# Fitting a nanobody to the active-site face of a thioredoxin

The target, a thiol-disulfide isomerase/thioredoxin from Bacteroidota, offers an awkward mix of chemistry. Aromatic rings and a proline present nonpolar surface, but exposed backbone groups run between them and charged side chains lie nearby. A binder has to cover the oily parts without stranding the polar ones.

Target sequence: MKKLILITFLLASILTNAQSSNDDYAKSSVLKIGDSFPIFNYLDKDGKSHESSEFKGKVILINFFATWCGPCMIEMPLLEKEIWEPYKSNNNFKLISFGRDHSLNEINNFIKLKNFNFEICPDKGKLIYNQFATQYIPRNYLVDKNGKIIYISVGYSDEDFKILKGKIKSLL

Starting nanobody: QVQLQESGGGLVQPGGSLRLSCAASGSSSIIYFMGWYRQPPGKQREWVATIYKPGRTYYADSVKGRFAISRDNAKNTVYLQMNDLKPEDTAVYYCNADYSDGHSWGQGTQVTVSS

The two are predicted to dock like this:
Amino acid sequence: MKKLILITFLLASILTNAQSSNDDYAKSSVLKIGDSFPIFNYLDKDGKSHESSEFKGKVILINFFATWCGPCMIEMPLLEKEIWEPYKSNNNFKLISFGRDHSLNEINNFIKLKNFNFEICPDKGKLIYNQFATQYIPRNYLVDKNGKIIYISVGYSDEDFKILKGKIKSLL
Amino acid sequence: QVQLQESGGGLVQPGGSLRLSCAASGSSSIIYFMGWYRQPPGKQREWVATIYKPGRTYYADSVKGRFAISRDNAKNTVYLQMNDLKPEDTAVYYCNADYSDGHSWGQGTQVTVSS
């Protein structure tokens, strides 16, 4: 009876923590699965202005990170190796990362330091991030060819990254 | 602004242990995650460990299995338990936090591992 009560307490604590984190993640998402991909302006690493409508008709992976975000530093090499490298020549695929609240100079210093080859852009003032979410990084938003958000990840886990890869493969 | 104060650094022999603390204060902002970075002598700051508000933890490969990050929500404090310390763990250790209206760094605490 005492061992069973202790096990129940530990399981309840685990379930309570998982429920609380799921609620926080849901509350932090402005855009949700099923929503349309938004139209926004952004600067590329050279400071040239673009509009997200340029991605129309593609499978789009939008990633949000920060240079001081530890889990982002685990994920971004995997984004390059396991997503960008296999799909970089596929005209139906777009990968773009935005540095939440990072200036153009901060992004260019980061690119020089890390030598990533996929597109990484500034988001000074969180002008783009705030359309997608209120908190937490890293974040991934996967958009199908019809412009609908079909998958969202918050934080990093091996399990979520495997799901993301499988969904990209199935859409391409 | 969230203010961060590290403590617990010091001199330790190889194979020894230290526990770092980082107390957060100065704001009612919700802290989404806290973490530890370190700057070895003559090198750039490198990531060590992160804990998210829900309790999920992440570690750099160089410290997995030796370091453990934890959080005491009642004290608004994050800990880094460092076991089996090696000379290459010598660095200034910095705490950081991400919260609703910004991010912050602590002042740093020195860890020296030498015989």
């Amino acid at each position: 009876m005492k061992k069973l009560i202790l096990i129940t307490f530990l399981l309840a604590s685990i379930l309570t923590n998982a429920q609380s984190s799921n609620d926080d993640y849901a509350k932090s998402s402005v855009l949700k699965i099923g929503d349309s991909f938004p139209i926004f302006n952004y600067l590329d690493k050279d400071g040239k202005s673009h509009e997200s409508s340029e991605f129309k008709g593609k499978v789009i992976l939008i990633n949000f990170f920060a240079t001081w975000c530890g889990p982002c530093m685990i994920e971004m090499p995997l984004l390059e190796k396991e997503i960008w490298e296999p799909y970089k020549s596929n005209n139906n695929f777009k990968l773009i990362s935005f540095g939440r609240d990072h200036s153009l100079n901060e992004i260019n210093n980061f690119i020089k330091l890390k030598n990533f080859n996929f597109e990484i852009c500034p988001d000074k003032g969180k002008l783009i991030y705030n359309q997608f979410a209120t908190q937490y990084i890293p974040r991934n938003y996967l958009v199908d060819k019809n412009g609908k958000i079909i998958y969202i990840s918050v934080g990093y886990s091996d399990e979520d990254f495997k799901i993301l890869k499988g969904k990209i493969k199935s859409l391409l | 602004q969230v203010q961060l104060q590290e403590s617990g650094g010091g001199l330790v022999q190889p194979g020894g242990s230290l526990r770092l603390s980082c107390a957060a204060s100065g704001s009612s902002s919700i802290i989404y995650f806290m973490g530890w970075y370190r700057q070895p002598p003559g090198k750039q700051r490198e990531w060590v460990a992160t804990i998210y508000k829900p309790g999920r933890t992440y570690y750099a490969d160089s410290v997995k299995g030796r370091f453990a990050i934890s959080r005491d929500n009642a004290k608004n404090t994050v800990y880094l338990q460092m076991n089996d310390l090696k000379p290459e763990d010598t660095a200034v250790y910095y705490c950081n936090a991400d919260y609703s209206d910004g991010h912050s760094w602590g002042q740093g605490t020195q860890v020296t591992v030498s015989s």

All structures and changes in binding described here are computed predictions, unconfirmed by measurement. Numbering is sequential along each chain, with no antibody scheme applied. Edits are always in the binder, and the contact partners named belong to the target.

## Round 1: p.Tyr58Phe

In CDR2, Tyr58 rests against target Pro71 and Tyr156 and hydrogen-bonds to the Tyr156 backbone. Removing its hydroxyl leaves the prediction essentially unchanged. Phenylalanine keeps both packing contacts, so the hydrogen bond appears dispensable. Tyrosine stays.

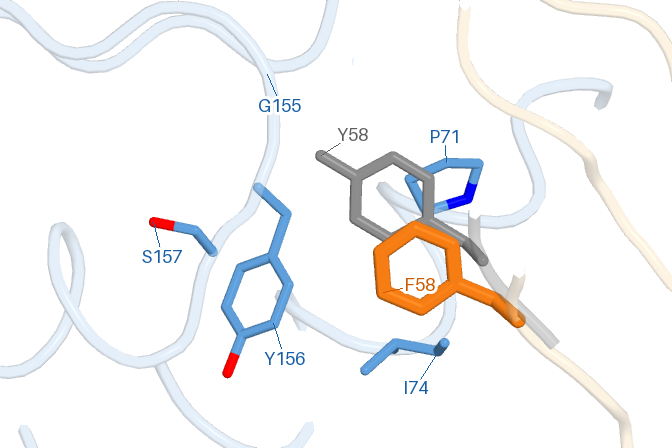
The p.Tyr58Phe edit near Pro71 and Tyr156, with the old side chain gray, the new one orange and target residues blue. Each close-up shows one of several predicted models, with close polar atoms joined by dashes; only those that persist from model to model count as bonds in the text.

## Round 2: p.Tyr58Arg + p.Ser100Asn

The same tyrosine becomes arginine, while CDR3 Ser100, which grazes target Lys126, becomes asparagine. The pair comes out behind in the prediction. Arg58 still bonds to the Tyr156 backbone but trades Pro71 for Ser157, and Asn100 adds no contact. Losing the ring against proline may be the cost, though binder Tyr32 and Asn96 also lose hydrogen bonds.

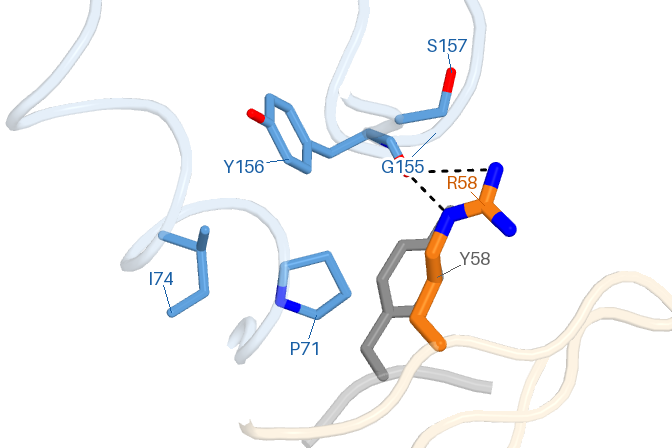
The p.Tyr58Arg edit beside target Pro71, Tyr156 and Ser157.

## Round 3: p.Thr50Ile + p.Asp98Ser

Thr50 in CDR2 touches target Pro71; Asp98 in CDR3 lies against Trp68 and forms a salt bridge with target Arg100. With isoleucine and serine in their places, the modelled interface deteriorates sharply, and no reliable pose emerges. Serine cannot supply the charge, and isoleucine may crowd the proline; either could be responsible.

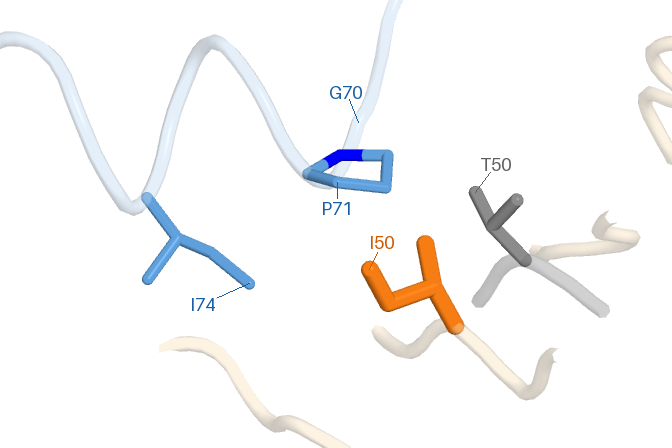
The p.Thr50Ile edit next to target Gly70, Pro71 and Ile74.

## Round 4: p.Tyr52Arg

Tyr52 in CDR2 sits between target Pro71 and Tyr136 and hydrogen-bonds to the Ile137 backbone. The arginine variant is predicted to bind far more weakly. Its placement is uncertain, but burying a charge among these nonpolar groups would plausibly be expensive.

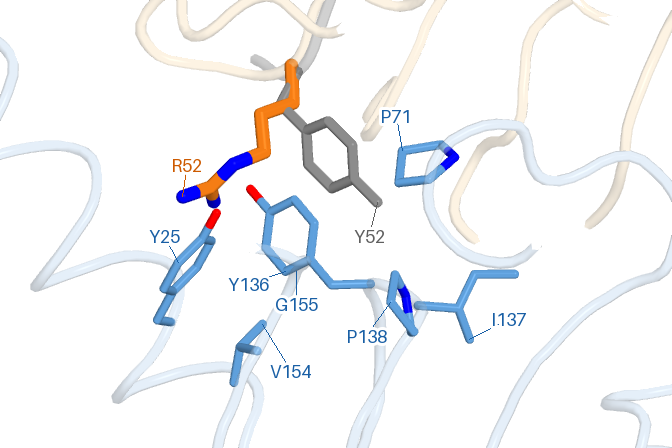
The p.Tyr52Arg variant laid onto the earlier pose, near target Pro71, Tyr136 and Ile137.

## Round 5: p.Tyr52Gly

Glycine removes that same side chain altogether. By the score, the design is about level with the best design so far. Gly52 makes no consistent contact, but the binder shifts, bringing its Phe33 onto target Pro71 and its Trp47 onto Met73. This repacking may offset the loss, suggesting that a vacancy is easier to accommodate than a positive charge. Tyr52 is retained.

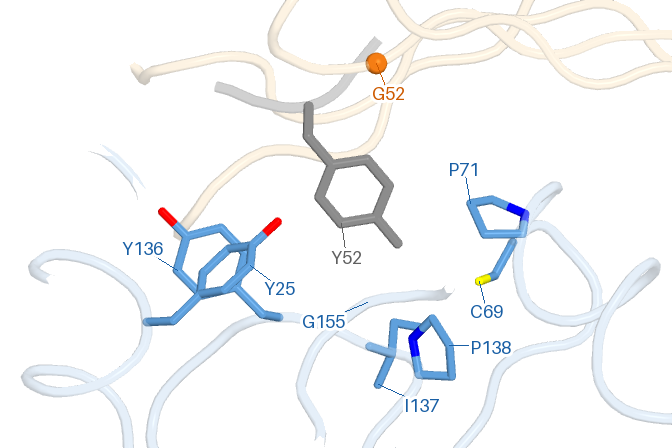
The p.Tyr52Gly edit with target Pro71, Tyr136 and Ile137.

## Round 6: p.Tyr32Trp

Tyr32 in CDR1 leans on target Gln135 and Tyr136, with a hydrogen bond to the glutamine. Tryptophan makes little difference to the prediction and is not kept. It holds Tyr136, reaches Val154 and bonds to the Ile137 backbone while giving up Gln135, apparently an even exchange.

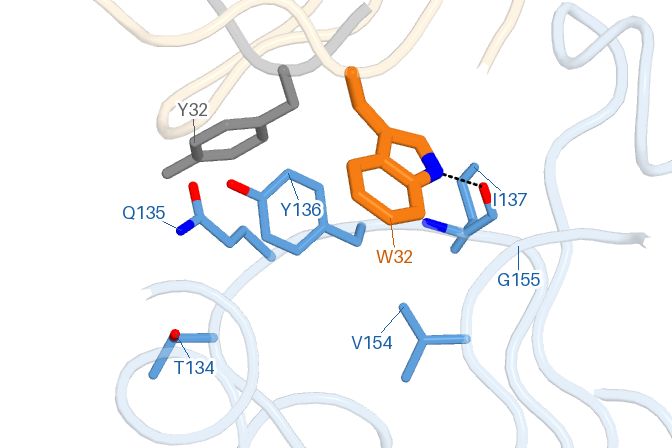
The p.Tyr32Trp edit among target Gln135, Tyr136, Ile137 and Val154.

## Round 7: p.Lys53Arg + p.Ser100Tyr

Arginine replaces CDR2 Lys53, which pairs with target Asp24, and tyrosine replaces Ser100 at the edge of Lys126. The combination comes out ahead in the prediction and becomes the best design so far. Tyr100 bonds to Lys126 through its own backbone, whereas Arg53 only brushes Asp24 and Tyr136. Better seating of CDR3 could contribute, but the two edits cannot be separated.

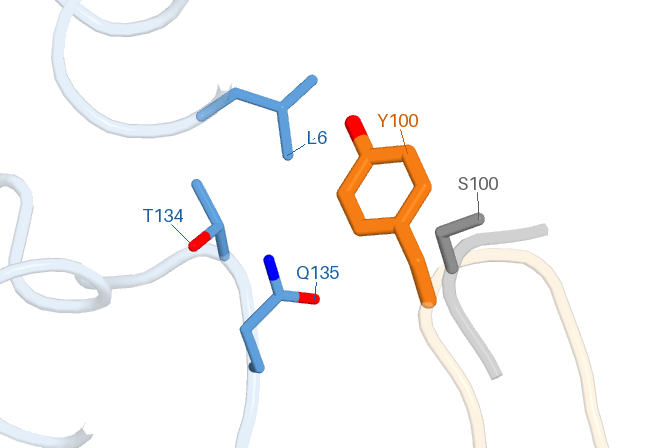
The p.Ser100Tyr edit near target Thr134 and Gln135.

## Round 8: p.Tyr32Pro

Tyr32, still against target Gln135 and Tyr136, now becomes proline. The modelled interface improves greatly, and the edit is carried forward. Pro32 touches the same two residues. Elsewhere, binder Arg56 gains a hydrogen bond to the Val154 backbone, Phe33 leaves Cys69 and Ile137, and Asn96 loses its bond to Trp68. These contacts do not explain so large a gain; proline may restrain CDR1 in a favorable shape.

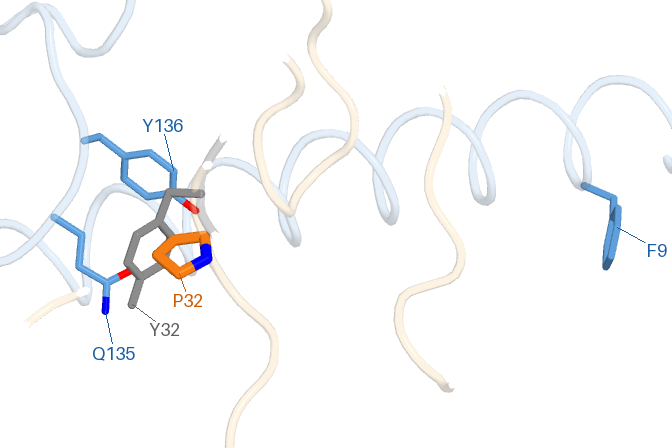
The p.Tyr32Pro edit against target Gln135 and Tyr136.

## Round 9: p.Arg53Phe + p.Asn96Glu

In the best design so far, Arg53 forms a salt bridge with target Asp24 and a hydrogen bond with Gln135, while CDR3 Asn96 scarcely reaches Trp68. Substituting phenylalanine and glutamate gives a design far inferior by the score, without a trustworthy pose. Phenylalanine can make neither polar interaction, a likely penalty, although the longer, charged glutamate may also interfere.

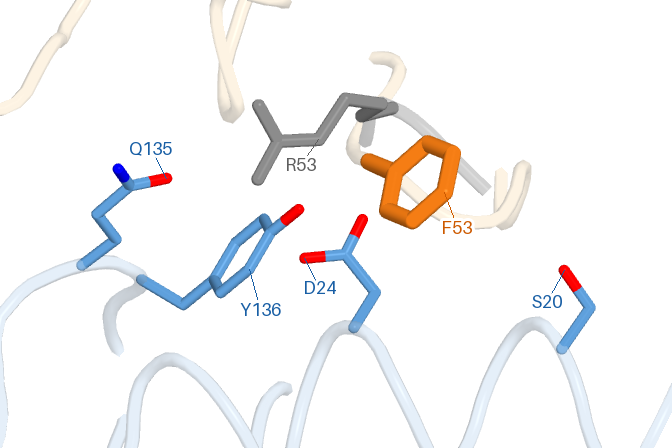
The p.Arg53Phe variant laid onto the earlier pose, near target Asp24 and Gln135.

## Round 10: p.Tyr52Leu + p.Asp98Tyr

Leucine replaces Tyr52, now packed against target Tyr25, Tyr136 and Gly155 and bonded to the Ile137 backbone. Tyrosine replaces Asp98, the partner of Trp68 and target Arg100. This design falls far behind in the prediction. The binder docks differently, with Leu52 just reaching Pro71 and Tyr98 touching Trp68 and bonding to the Ile137 backbone. As in round 3, the salt bridge is sacrificed, which suggests it matters, though neither round isolates it.

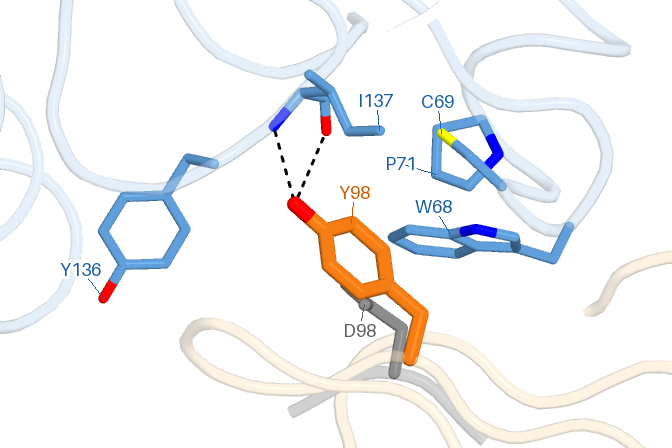
The p.Asp98Tyr edit near target Trp68 and Ile137, with the old binder laid onto the new pose.

## Round 11: p.Tyr100His

Binder Tyr100 lies on target Thr134 and bonds through its backbone to Lys126. With histidine, predicted binding is much the same. Both contacts survive, and an added hydrogen bond to the Thr134 backbone brings no evident benefit. Either ring seems adequate, and tyrosine remains.

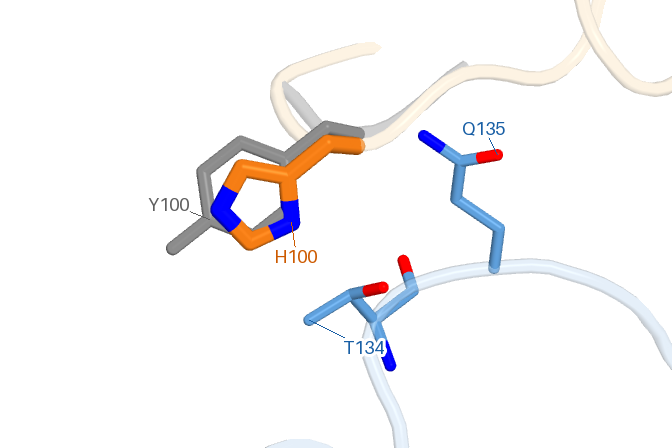
The p.Tyr100His edit beside target Thr134 and Gln135.

## Round 12: p.Phe33Arg

Phe33 in CDR1 packs against target Trp68. Arginine here makes the modelled interface deteriorate severely, leaving no dependable pose. The surface around Trp68, Cys69 and Ile137 probably cannot compensate a charged group for the water it must shed.

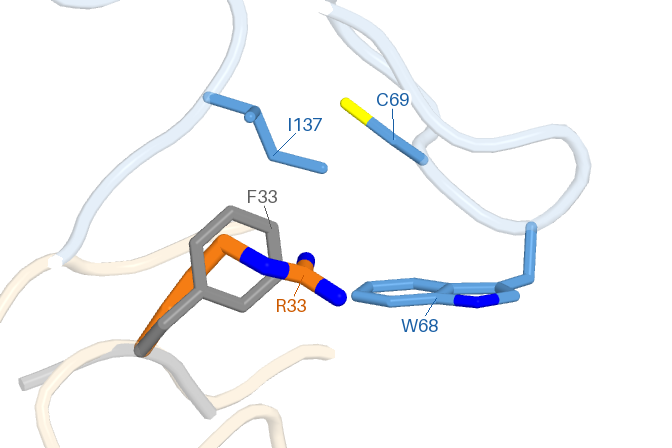
The p.Phe33Arg edit with target Trp68, Cys69 and Ile137.

## Round 13: p.Arg53Thr + p.Tyr100Leu

Threonine replaces Arg53, the partner of target Asp24 and Gln135, and leucine replaces Tyr100, which contacts Thr134 and Lys126. The variant is predicted to bind much more weakly. Thr53 makes neither polar interaction, and Leu100 keeps the backbone bond but leaves Thr134. Both positions gained in round 7 are altered, so the loss may reflect either or both.

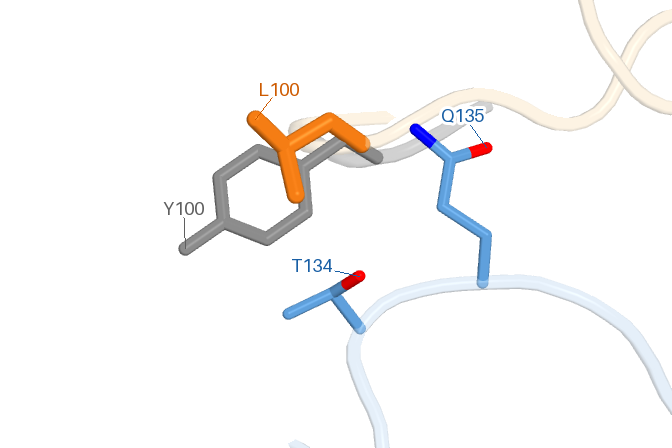
The p.Tyr100Leu edit near target Thr134 and Gln135.

## Round 14: p.Phe33Met

Phe33, whose packing partner is still target Trp68, becomes methionine. This design is predicted to bind more tightly and becomes the best design so far. Met33 reaches Tyr136 and Ile137 as well as Trp68, although binder Arg56 loses its bond to Val154. A flexible, uncharged chain probably follows this surface better than a rigid ring, without arginine's desolvation cost.

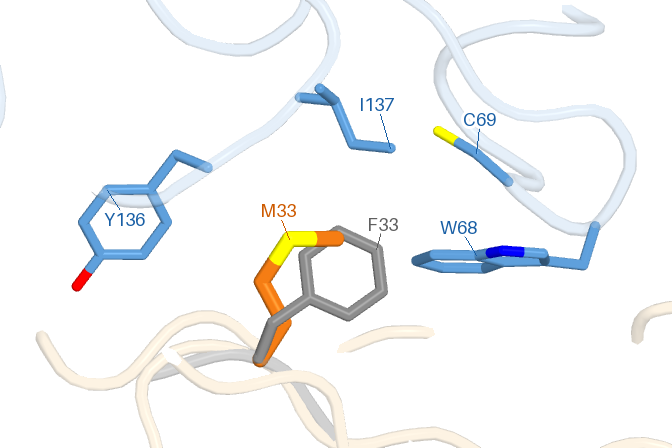
The p.Phe33Met edit among target Trp68, Tyr136 and Ile137.

## Round 15: p.Asn96Asp

Asn96, only marginally in contact with target Trp68, becomes aspartate. The prediction hardly moves, and asparagine is retained. Asp96 is equally peripheral, though binder Met33 loses its Trp68 contact. A negative charge therefore seems tolerable here, at least on a short side chain.

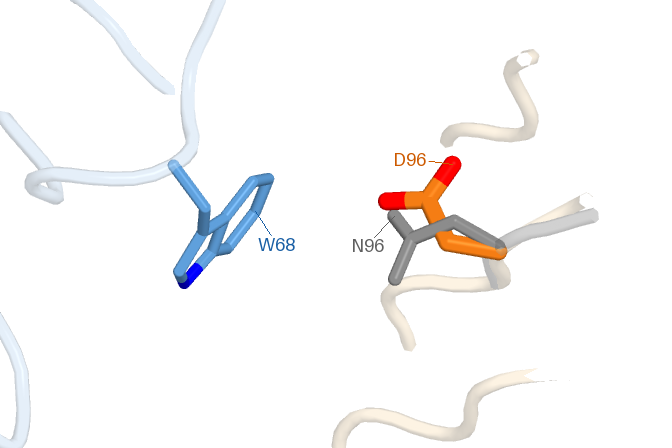
The p.Asn96Asp edit beside target Trp68.

## What this target wants from a binder

The best design overall carries p.Tyr32Pro + p.Phe33Met + p.Lys53Arg + p.Ser100Tyr. It is far superior to the start by the score, and its interface is modelled with confidence.

Final nanobody: QVQLQESGGGLVQPGGSLRLSCAASGSSSIIPMMGWYRQPPGKQREWVATIYRPGRTYYADSVKGRFAISRDNAKNTVYLQMNDLKPEDTAVYYCNADYYDGHSWGQGTQVTVSS

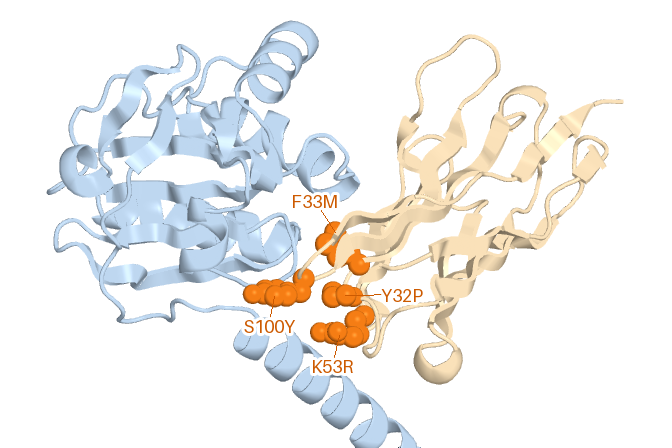
The final complex, with the target pale blue, the binder pale orange and side chains that differ from the start as orange spheres.

The predictions favor uncharged side chains over the nonpolar center. In the binder, that means proline at 32 against target Gln135 and Tyr136, methionine at 33 across Trp68, Tyr136 and Ile137, and an aromatic ring at 58 on Pro71 and Tyr156. Tyrosine fits at 52, although a shifted pose can do without it. Binder Tyr37 and His103 also cover Trp68, Trp47 covers Gly70, Pro71 and Ile74, and Pro54 meets the helix bearing Tyr25; these go untested.

Around that center, the models favor keeping complementary charges, binder Arg53 facing target Asp24 and binder Asp98 facing target Arg100, along with tyrosine or histidine at binder position 100 beside Thr134. Evidence for the charges comes from paired edits and is less secure. The clearest thing to avoid is arginine at 33 or 52, and an extra hydrogen bond is not in itself a reason to expect tighter binding.